# Fitting a helical minibinder to a DUF305 protein

How can a small protein grip a surface where greasy side chains lie among positive charges and polar groups? Covering the hydrocarbon is favorable, but any polar group buried along with it needs a partner to replace the water it loses. This is the problem posed by our target, a DUF305 domain-containing protein from Pseudomonadota. All structures and outcomes here are computed predictions, with no binding measured.

Target sequence: MKFSLFLGAMLWCCTATVSAQHAGHHGATAPPASFIASSDRPYASLADDAMAIMDDGMRRAPTTGDPAHDFMSMMIPHHQGAIDMAKAILVHSNDRELRNLAQGIIVEQQNEINVMRAWLQRYQAAHGARADSTNADTRKDSHATH

Starting binder, 68 residues: MSAKEKETKHFLREILEKRKKAGETPSDEELREIAELAASGFGFSPSDPDYDEFIEELLEIAEEVFSS

Predicted structure:
């Protein structure tokens, strides 16, 4: 602020100072290989694992640049994270309202994942069919046998 | 046994032990619903070829928890 008159001095800045040593640029911890809902671990640790797995899945989600595809592709791992958090609270709480809510989350979000996967399968078939009409060689009219 | 099957079994045992400690006695129908919920939460589907066998394995865990 008030020392702007030193602006032109010395900027021999070769220091890449790097301070930015990139530290903290990442959650340095790789996500766990799988989510394990165990009451032996604090809820906060389970929630951190669920979030780490979700974030990794969302970052790796395939993209095509089509917003509809990219939304569906990313929302699958996002929903899995909500399911994993619901599992985490189910191993830590016996409150009946919370239990009913968490169980509902698991069922509803898994159903939504199934819908999103089916949508992505149709998307892929439609794009594969346009790209490769010879794919129609799967002739099915062959049989009339019963 | 796959890692998902082990995780599903562990999860089911955890939530059933908690209900038992709370004095709950779920019916056989409720235990099947809970087992199917646990399987669903790990991505198992009724269309999987071994689904019914896996559900029976989960019901064996439920029986172990509530048979004491």
């Amino acid at each position: 602020m008030k020392f702007s008159l030193f602006l032109g001095a010395m900027l021999w800045c070769c220091t890449a100072t790097v301070s930015a040593q990139h530290a903290g640029h990442h959650g340095a911890t790789a996500p766990p290989a799988s989510f394990i809902a165990s009451s032996d671990r604090p809820y906060a640790s389970l929630a951190d694992d669920a979030m780490a797995i979700m974030d990794d899945g969302m970052r790796r989600a395939p993209t095509t640049g089509d917003p509809a595809h990219d939304f569906m592709s990313m929302m699958i791992p996002h929903h899995q994270g909500a399911i994993d958090m619901a599992k985490a609270i189910l191993v830590h709480s016996n409150d009946r309202e919370l239990r009913n809510l968490a169980q509902g989350i698991i069922v509803e979000q898994q159903n939504e994942i199934n819908v999103m996967r089916a949508w992505l399968q149709r998307y892929q078939a439609a794009h594969g069919a346009r790209a490769d009409s010879t794919n129609a060689d799967t002739r099915k009219d062959s049989h009339a046998t019963h | 046994m796959s890692a998902k099957e082990k995780e599903t079994k562990h999860f089911l045992r955890e939530i059933l032990e908690k209900r038992k400690k709370a004095g709950e006695t779920p019916s056989d129908e409720e235990l099947r619903e809970i087992a199917e919920l646990a399987a669903s939460g790990f991505g198992f589907s009724p269309s999987d070829p071994d689904y019914d066998e896996f559900i029976e394995e989960l019901l064996e865990i439920a029986e172990e928890v509530f048979s004491s």

The binder's first helix sets Phe11 against the target's Lys87, Leu90 and Val91, while its Glu7 and Glu14 hydrogen-bond to serines in a target loop. Its second helix brings Leu37, Gly41 and Phe42 to the target's helices. Each variant is made from, and compared with, the best design so far, called the current lead.

## E7K, E14D, E24L

Is this variant predicted to improve on the starting design?

Prediction: No, a large step backward. The binder can no longer be placed reliably. Its Glu7 bonded to target Ser34, Glu14 to Ser38 and Ser39, and Glu24, in a loop, paired with target Arg99. Reversing, shortening and removing these acids, respectively, probably costs polar anchors, though their shares cannot be separated.

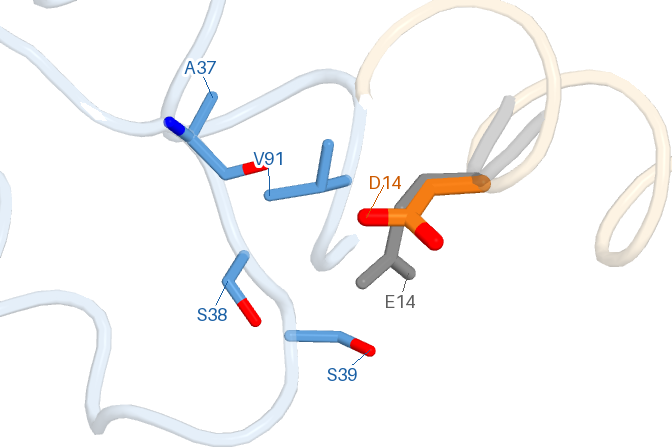
E14D overlaid on the earlier pose near Ser38 and Ser39, with the old side chain gray, the new one orange and target residues blue, as in all close-ups. Here and below, any dashes link polar atoms that lie close in one sampled model; the text goes by what most predictions agree on, which may be fewer bonds.

## K18A, F42D, S45K

Evaluate these mutations: better binder, worse binder, or equivalent?

Prediction: Better binder. Phe42 rested against target Lys87, whereas Asp42 forms a salt bridge with it. Ala18 gives up the lysine's contacts with target Val91 and His92 and only grazes Asn94, while Lys45, in a loop, brushes target Asn114. The new charge pair is a plausible cause, but it is not tested alone. All three mutations enter the current lead.

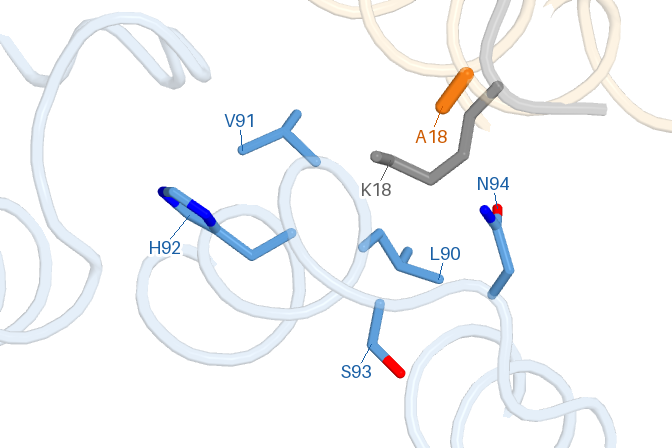
K18A beside target Val91, His92 and Asn94.

## E14F

Good idea or bad idea for predicted binding?

Prediction: Bad idea; binding drops sharply, and no dependable complex emerges. Glu14 lay against target Val91 and hydrogen-bonded to Ser38 and Ser39, including the latter's backbone. A phenyl ring cannot replace those bonds, and its bulk may also crowd the loop.

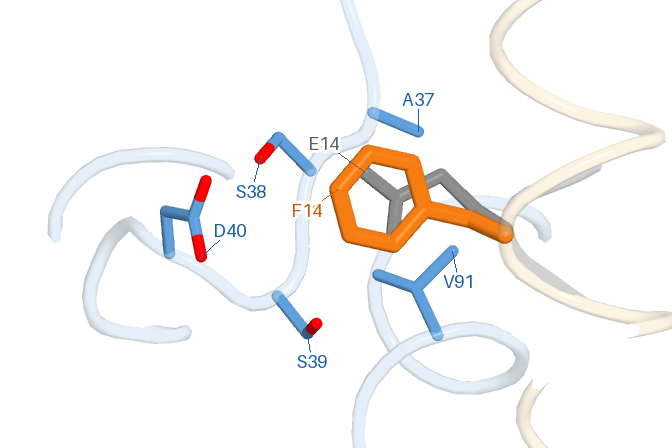
E14F near target Ser38, Ser39 and Val91.

## F11E, E14N, A18N

If we introduce these mutations, should we expect the binder to improve?

Prediction: No, expect a steep decline. Glu11 gains a salt bridge to target Lys87 and a bond to the Ala37 backbone, but abandons Leu90 and Val91. Asn14 keeps its bonds to target Ser39 and loses the one to Ser38. Asn18 bonds to target Asn94 and nearby backbone. The added polar contacts apparently cannot repay what is lost, perhaps chiefly the hydrophobic cover from Phe11.

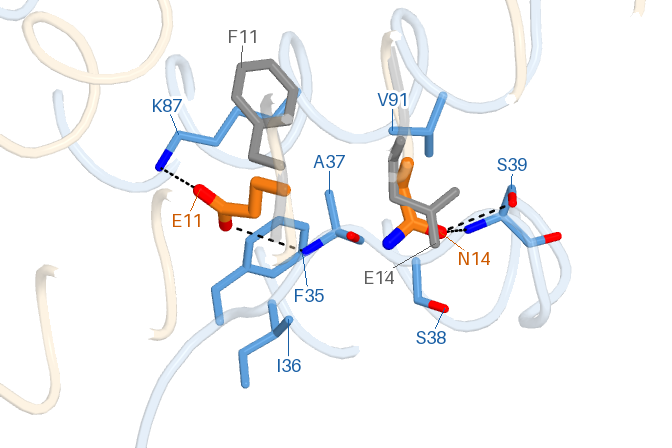
F11E and E14N among target Ala37, Ser38, Ser39, Lys87 and Val91.

## F11Y, E14R, E24A

Do these mutations do anything to predicted binding?

Prediction: Yes, they weaken it greatly, leaving the binder's position uncertain. Tyr11 adds a hydroxyl to a ring that sat against target Leu90 and Val91. Arg14 replaces the serines' acidic partner with a long cation, and Ala24 cannot pair with target Arg99. Any of these could contribute.

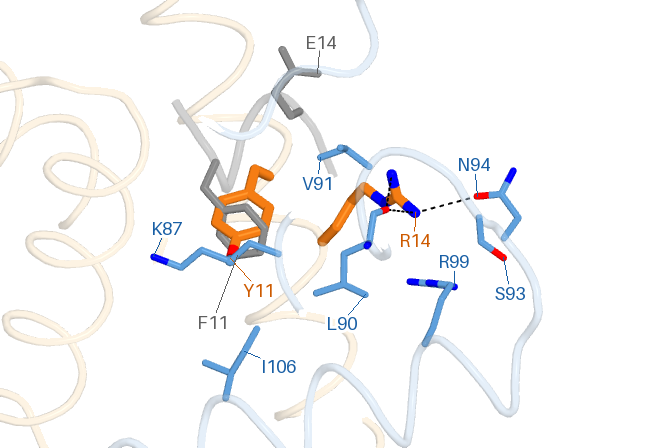
F11Y and E14R with target Lys87, Leu90 and Val91.

## E14F, I15V, R19D

Would this variant be an improvement on the current lead?

Prediction: No, a major setback, without a credible bound arrangement. Val15 shortens the side chain touching target Leu90. Asp19 removes a like charge beside target Arg99, but also the arginine that bonded to Gln103. Since E14F is very damaging alone, we learn little about its companions.

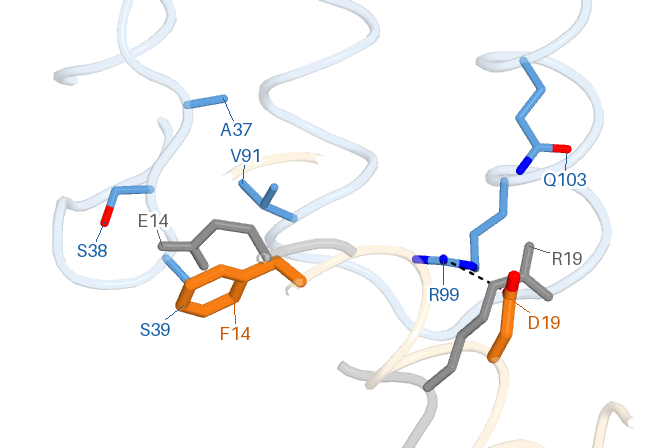
E14F and R19D near target Ser38, Ser39, Arg99 and Gln103.

## E14K, A22E, D42T

Evaluate this combination: better, worse, or equivalent?

Prediction: A much worse binder, with no trustworthy docking. Lys14 cannot accept hydrogen bonds from the target's serines, and Thr42 has no charge to offer target Lys87. Glu22 enlarges a first-helix residue that only skimmed target Asn94. Losing the two existing acids seems the likeliest explanation.

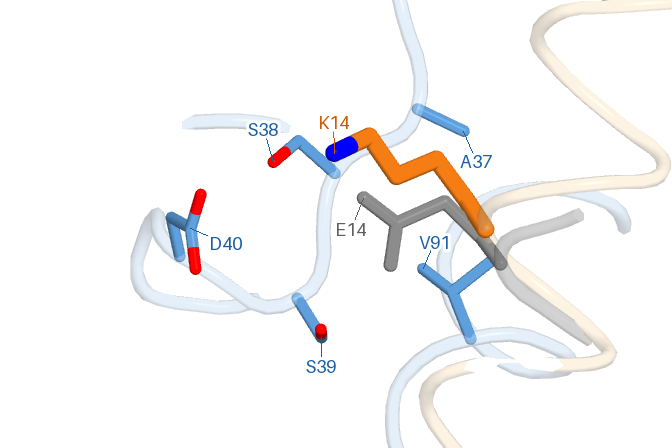
E14K beside target Ser38, Ser39 and Val91.

## G41A

Is one added methyl group a good idea or a bad one?

Prediction: Good idea, modelled affinity rises. Gly41 made only glancing contact with the target, whereas Ala41 nestles against Lys87 and Ile106. The methyl probably fills a small gap, and alanine also favors a helix more than glycine does. The current lead takes on G41A.

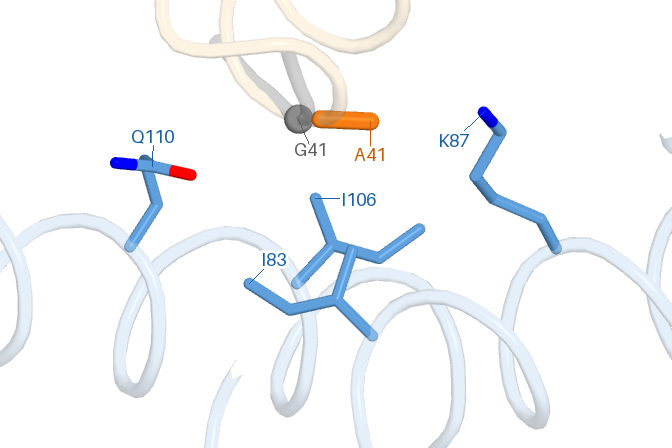
G41A among target Ile83, Lys87, Ile106 and Gln110.

## F11H

If we make this mutation, should we expect an improvement?

Prediction: No, expect a decline. His11 still touches target Lys87 and adds a hydrogen bond to its backbone, but loses Leu90 and Val91. A smaller, polar ring appears to be a poor match for those aliphatic side chains.

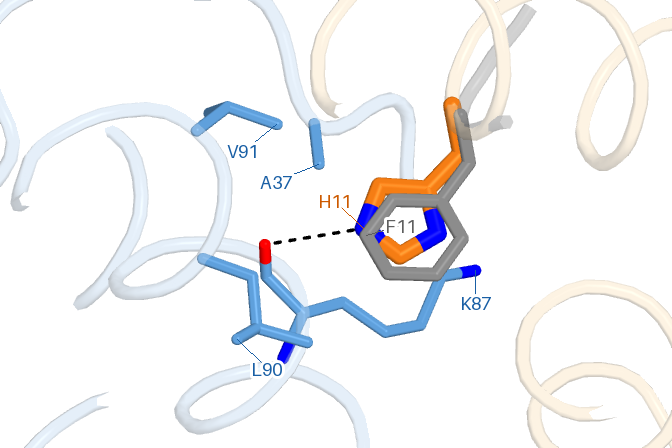
F11H beside target Lys87, Leu90 and Val91.

## I15M, A18G, S40F

Does this set change predicted binding at all?

Prediction: Yes, it strengthens it. Ser40, on the second helix, hardly reached target Gln110, but Phe40 spreads over Val107, Gln110 and Asn111. Met15 keeps the contact with target Leu90, and Gly18 stays at the fringe of Asn94. The newly covered surface suggests Phe40 as the cause, although no variant isolates it. All three are carried forward.

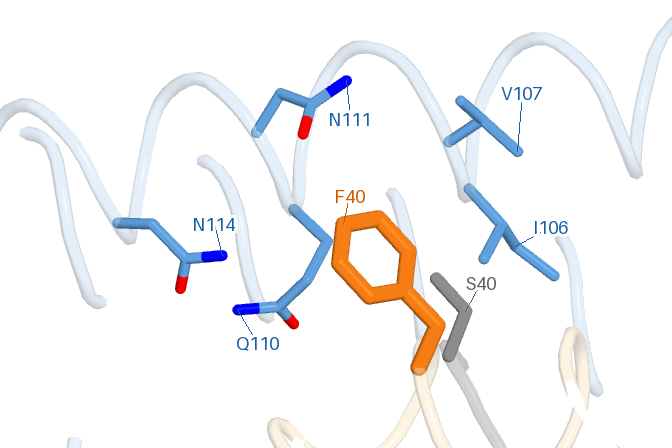
S40F near target Val107, Gln110 and Asn111.

## F11V, A41Y, D42L

Is this variant predicted to surpass the current lead?

Prediction: No, it falls far behind and finds no convincing position. Val11 has less reach than phenylalanine toward target Leu90 and Val91. Tyr41 may overfill the space by target Lys87 and Ile106, and Leu42 cannot form a salt bridge. Hydrophobic character alone does not seem to be enough.

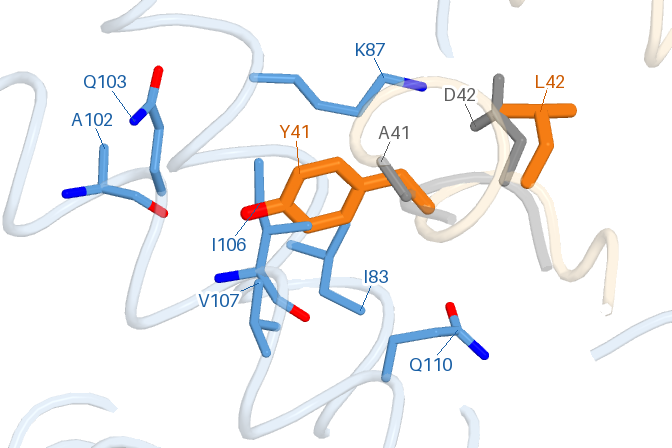
A41Y and D42L overlaid on the earlier pose near target Lys87 and Ile106.

## E33V, A41R, D42W

Evaluate these second-helix mutations: better, worse, or equivalent?

Prediction: Far worse, and the bound geometry is unresolved. Glu33 had no steady target partner, so suspicion falls on the other two positions. Arg41 brings bulk and positive charge toward target Lys87, just as Trp42 removes the acid that paired with it.

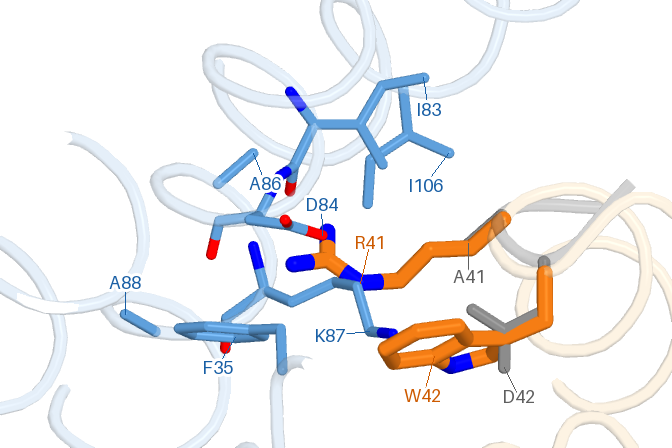
A41R and D42W overlaid on the earlier pose near target Ile83, Lys87 and Ile106.

## E7H, F11N, E14N

Good idea or bad idea for the modelled interaction?

Prediction: A very bad idea; the binder has no reliable placement. His7 replaces the acid that met target Ser34 and Ile36. Asn11 offers little hydrocarbon to target Leu90 and Val91, and Asn14 is a shorter, uncharged partner for Ser39. The first helix probably loses several supports at once.

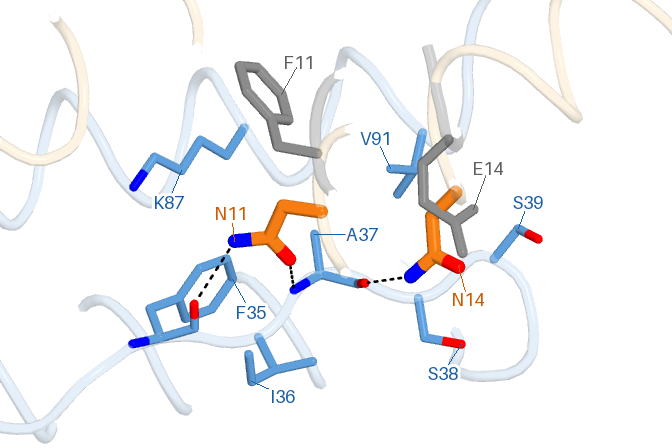
E14N and F11N near target Ser38, Ser39, Lys87 and Val91.

## F11K

With this mutation, should we expect the binder to improve?

Prediction: No, expect a severe decline, with no well-defined complex. Lysine removes the ring that covered target Leu90 and Val91 and brings a positive charge toward Lys87. Lost packing and repulsion could together explain why this change costs more than histidine did.

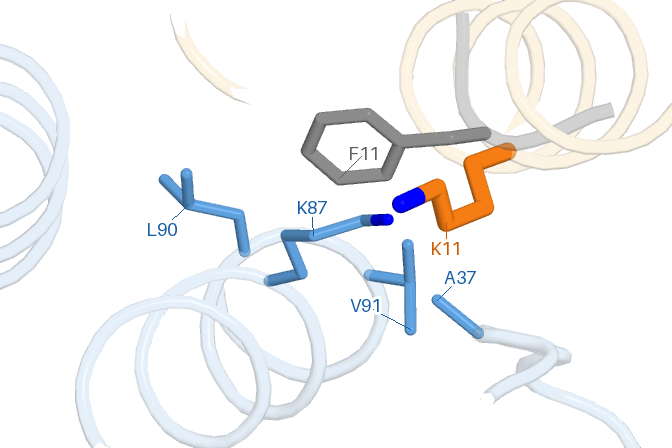
F11K overlaid on the earlier pose beside target Lys87, Leu90 and Val91.

## G18E, E24D, E36K

Do these mutations affect predicted binding?

Prediction: Yes, they weaken it. Glu18 adds contact with target Val91 and bonds through its backbone to Asn94. Asp24 keeps the salt bridge to target Arg99, and position 36, on the second helix, stays out of steady contact. Elsewhere, binder Arg19 loses its bond to target Gln103. That may matter, but the contacts do not clearly explain the decline.

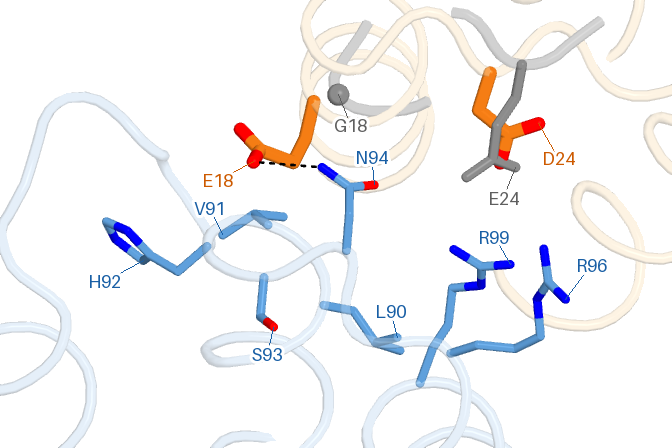
G18E and E24D near target Val91, Asn94 and Arg99.

## E24R, E33Q, L37Y

Would this variant rank above the current lead?

Prediction: No, far below it. Arg24 loses the pairing with target Arg99, and Gln33 remains unengaged. Tyr37 keeps leucine's contacts with target Gln103 and Ile106 and adds a bond to the Gln103 backbone. However, the binder shifts, its Met15 leaving Leu90 and its Arg19 leaving Arg99 and Gln103. Charge reversal or the larger ring could be responsible.

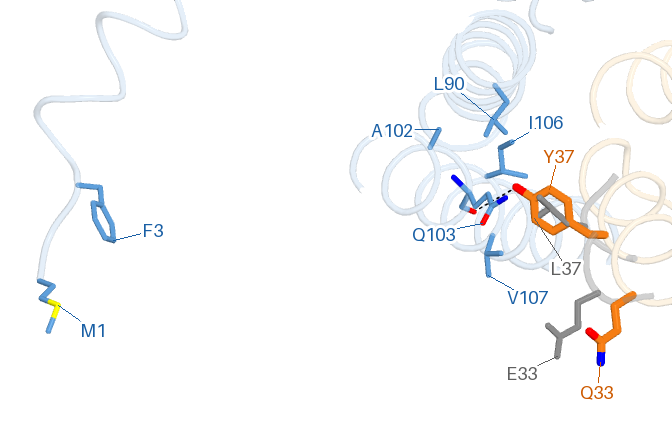
L37Y and E33Q with target Gln103, Ile106 and Val107.

## E14M, R19W, E24H

Evaluate this trio: better binder, worse binder, or equivalent?

Prediction: A far worse binder, whose location on the target is unclear. Met14 has roughly glutamate's length but no carboxylate for target Ser39. Trp19 replaces the partner of target Gln103 with a bulky ring, and mostly neutral His24 is a poor counterpart to Arg99. These polar losses probably add up.

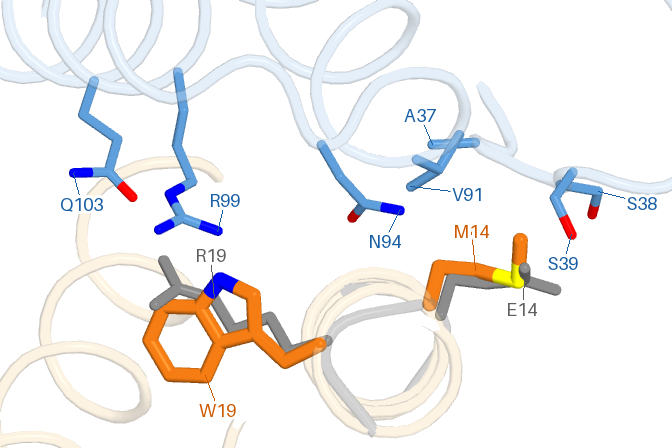
R19W and E14M overlaid on the earlier pose near target Ser39, Arg99 and Gln103.

## M15R, F40Y, K45W

Are these mutations a good idea or a bad one?

Prediction: Bad idea; expected binding drops. Tyr40 keeps contact with target Val107 and Gln110 and bonds to Asn111 and Asn114, and Trp45 also engages Asn114. Arg15 retains target Leu90 and bonds to Gln103, but sits near the like charge of Arg99. The binder shifts, and its Arg19 loses the Gln103 bond. Repulsion and rearrangement may outweigh the new contacts.

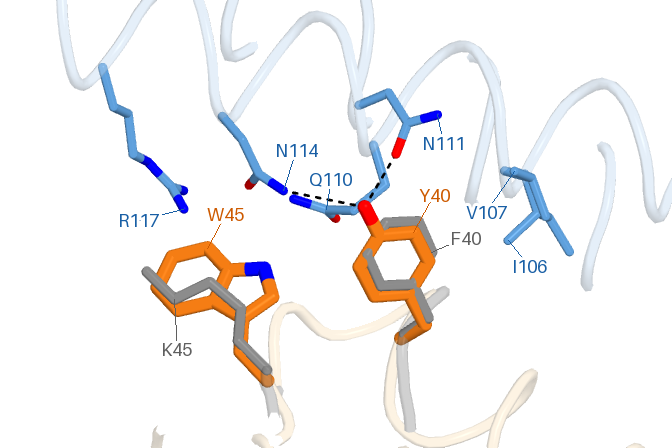
F40Y and K45W near target Val107, Gln110, Asn111 and Asn114.

## The final design and what the target asks for

The best design is the one reached with I15M, A18G and S40F. Relative to the start it carries I15M, K18G, S40F, G41A, F42D and S45K. It is predicted to bind far better, with a confidently modelled interface.

Final sequence: MSAKEKETKHFLREMLEGRKKAGETPSDEELREIAELAAFADGFKPSDPDYDEFIEELLEIAEEVFSS

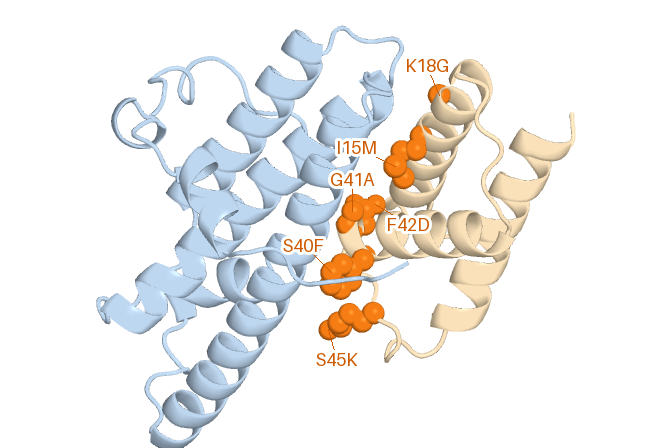
The final complex, with the target pale blue, the binder pale orange and side chains that differ from the start as orange spheres.

On the binder's first helix, the predictions favor a hydrophobic ring, Phe11, over target Lys87, Leu90 and Val91, and Glu14 for hydrogen bonding to the serine loop. Every variant altering either fares worse, and single mutations support both. On the second helix they favor the small methyl of Ala41 between target Lys87 and Ile106, the only gain traced to one mutation.

Evidence from combined mutations favors Phe40 over target Val107 and Gln110, acids at 42 and 24 facing Lys87 and Arg99, and a small residue at 18. The final model also keeps binder Met15 on Leu90, Leu37 on Ile106, Arg19 bonded to Gln103, and Glu7 and His10 bonded to the target loop.

The predictions argue against polar or charged residues at 11, replacing Glu14, and, less certainly, bulk at 41 or new positive charge near the target's Lys87 and Arg99. Extra hydrogen bonds are not expected to help when they come at the cost of existing hydrophobic contact or the overall fit.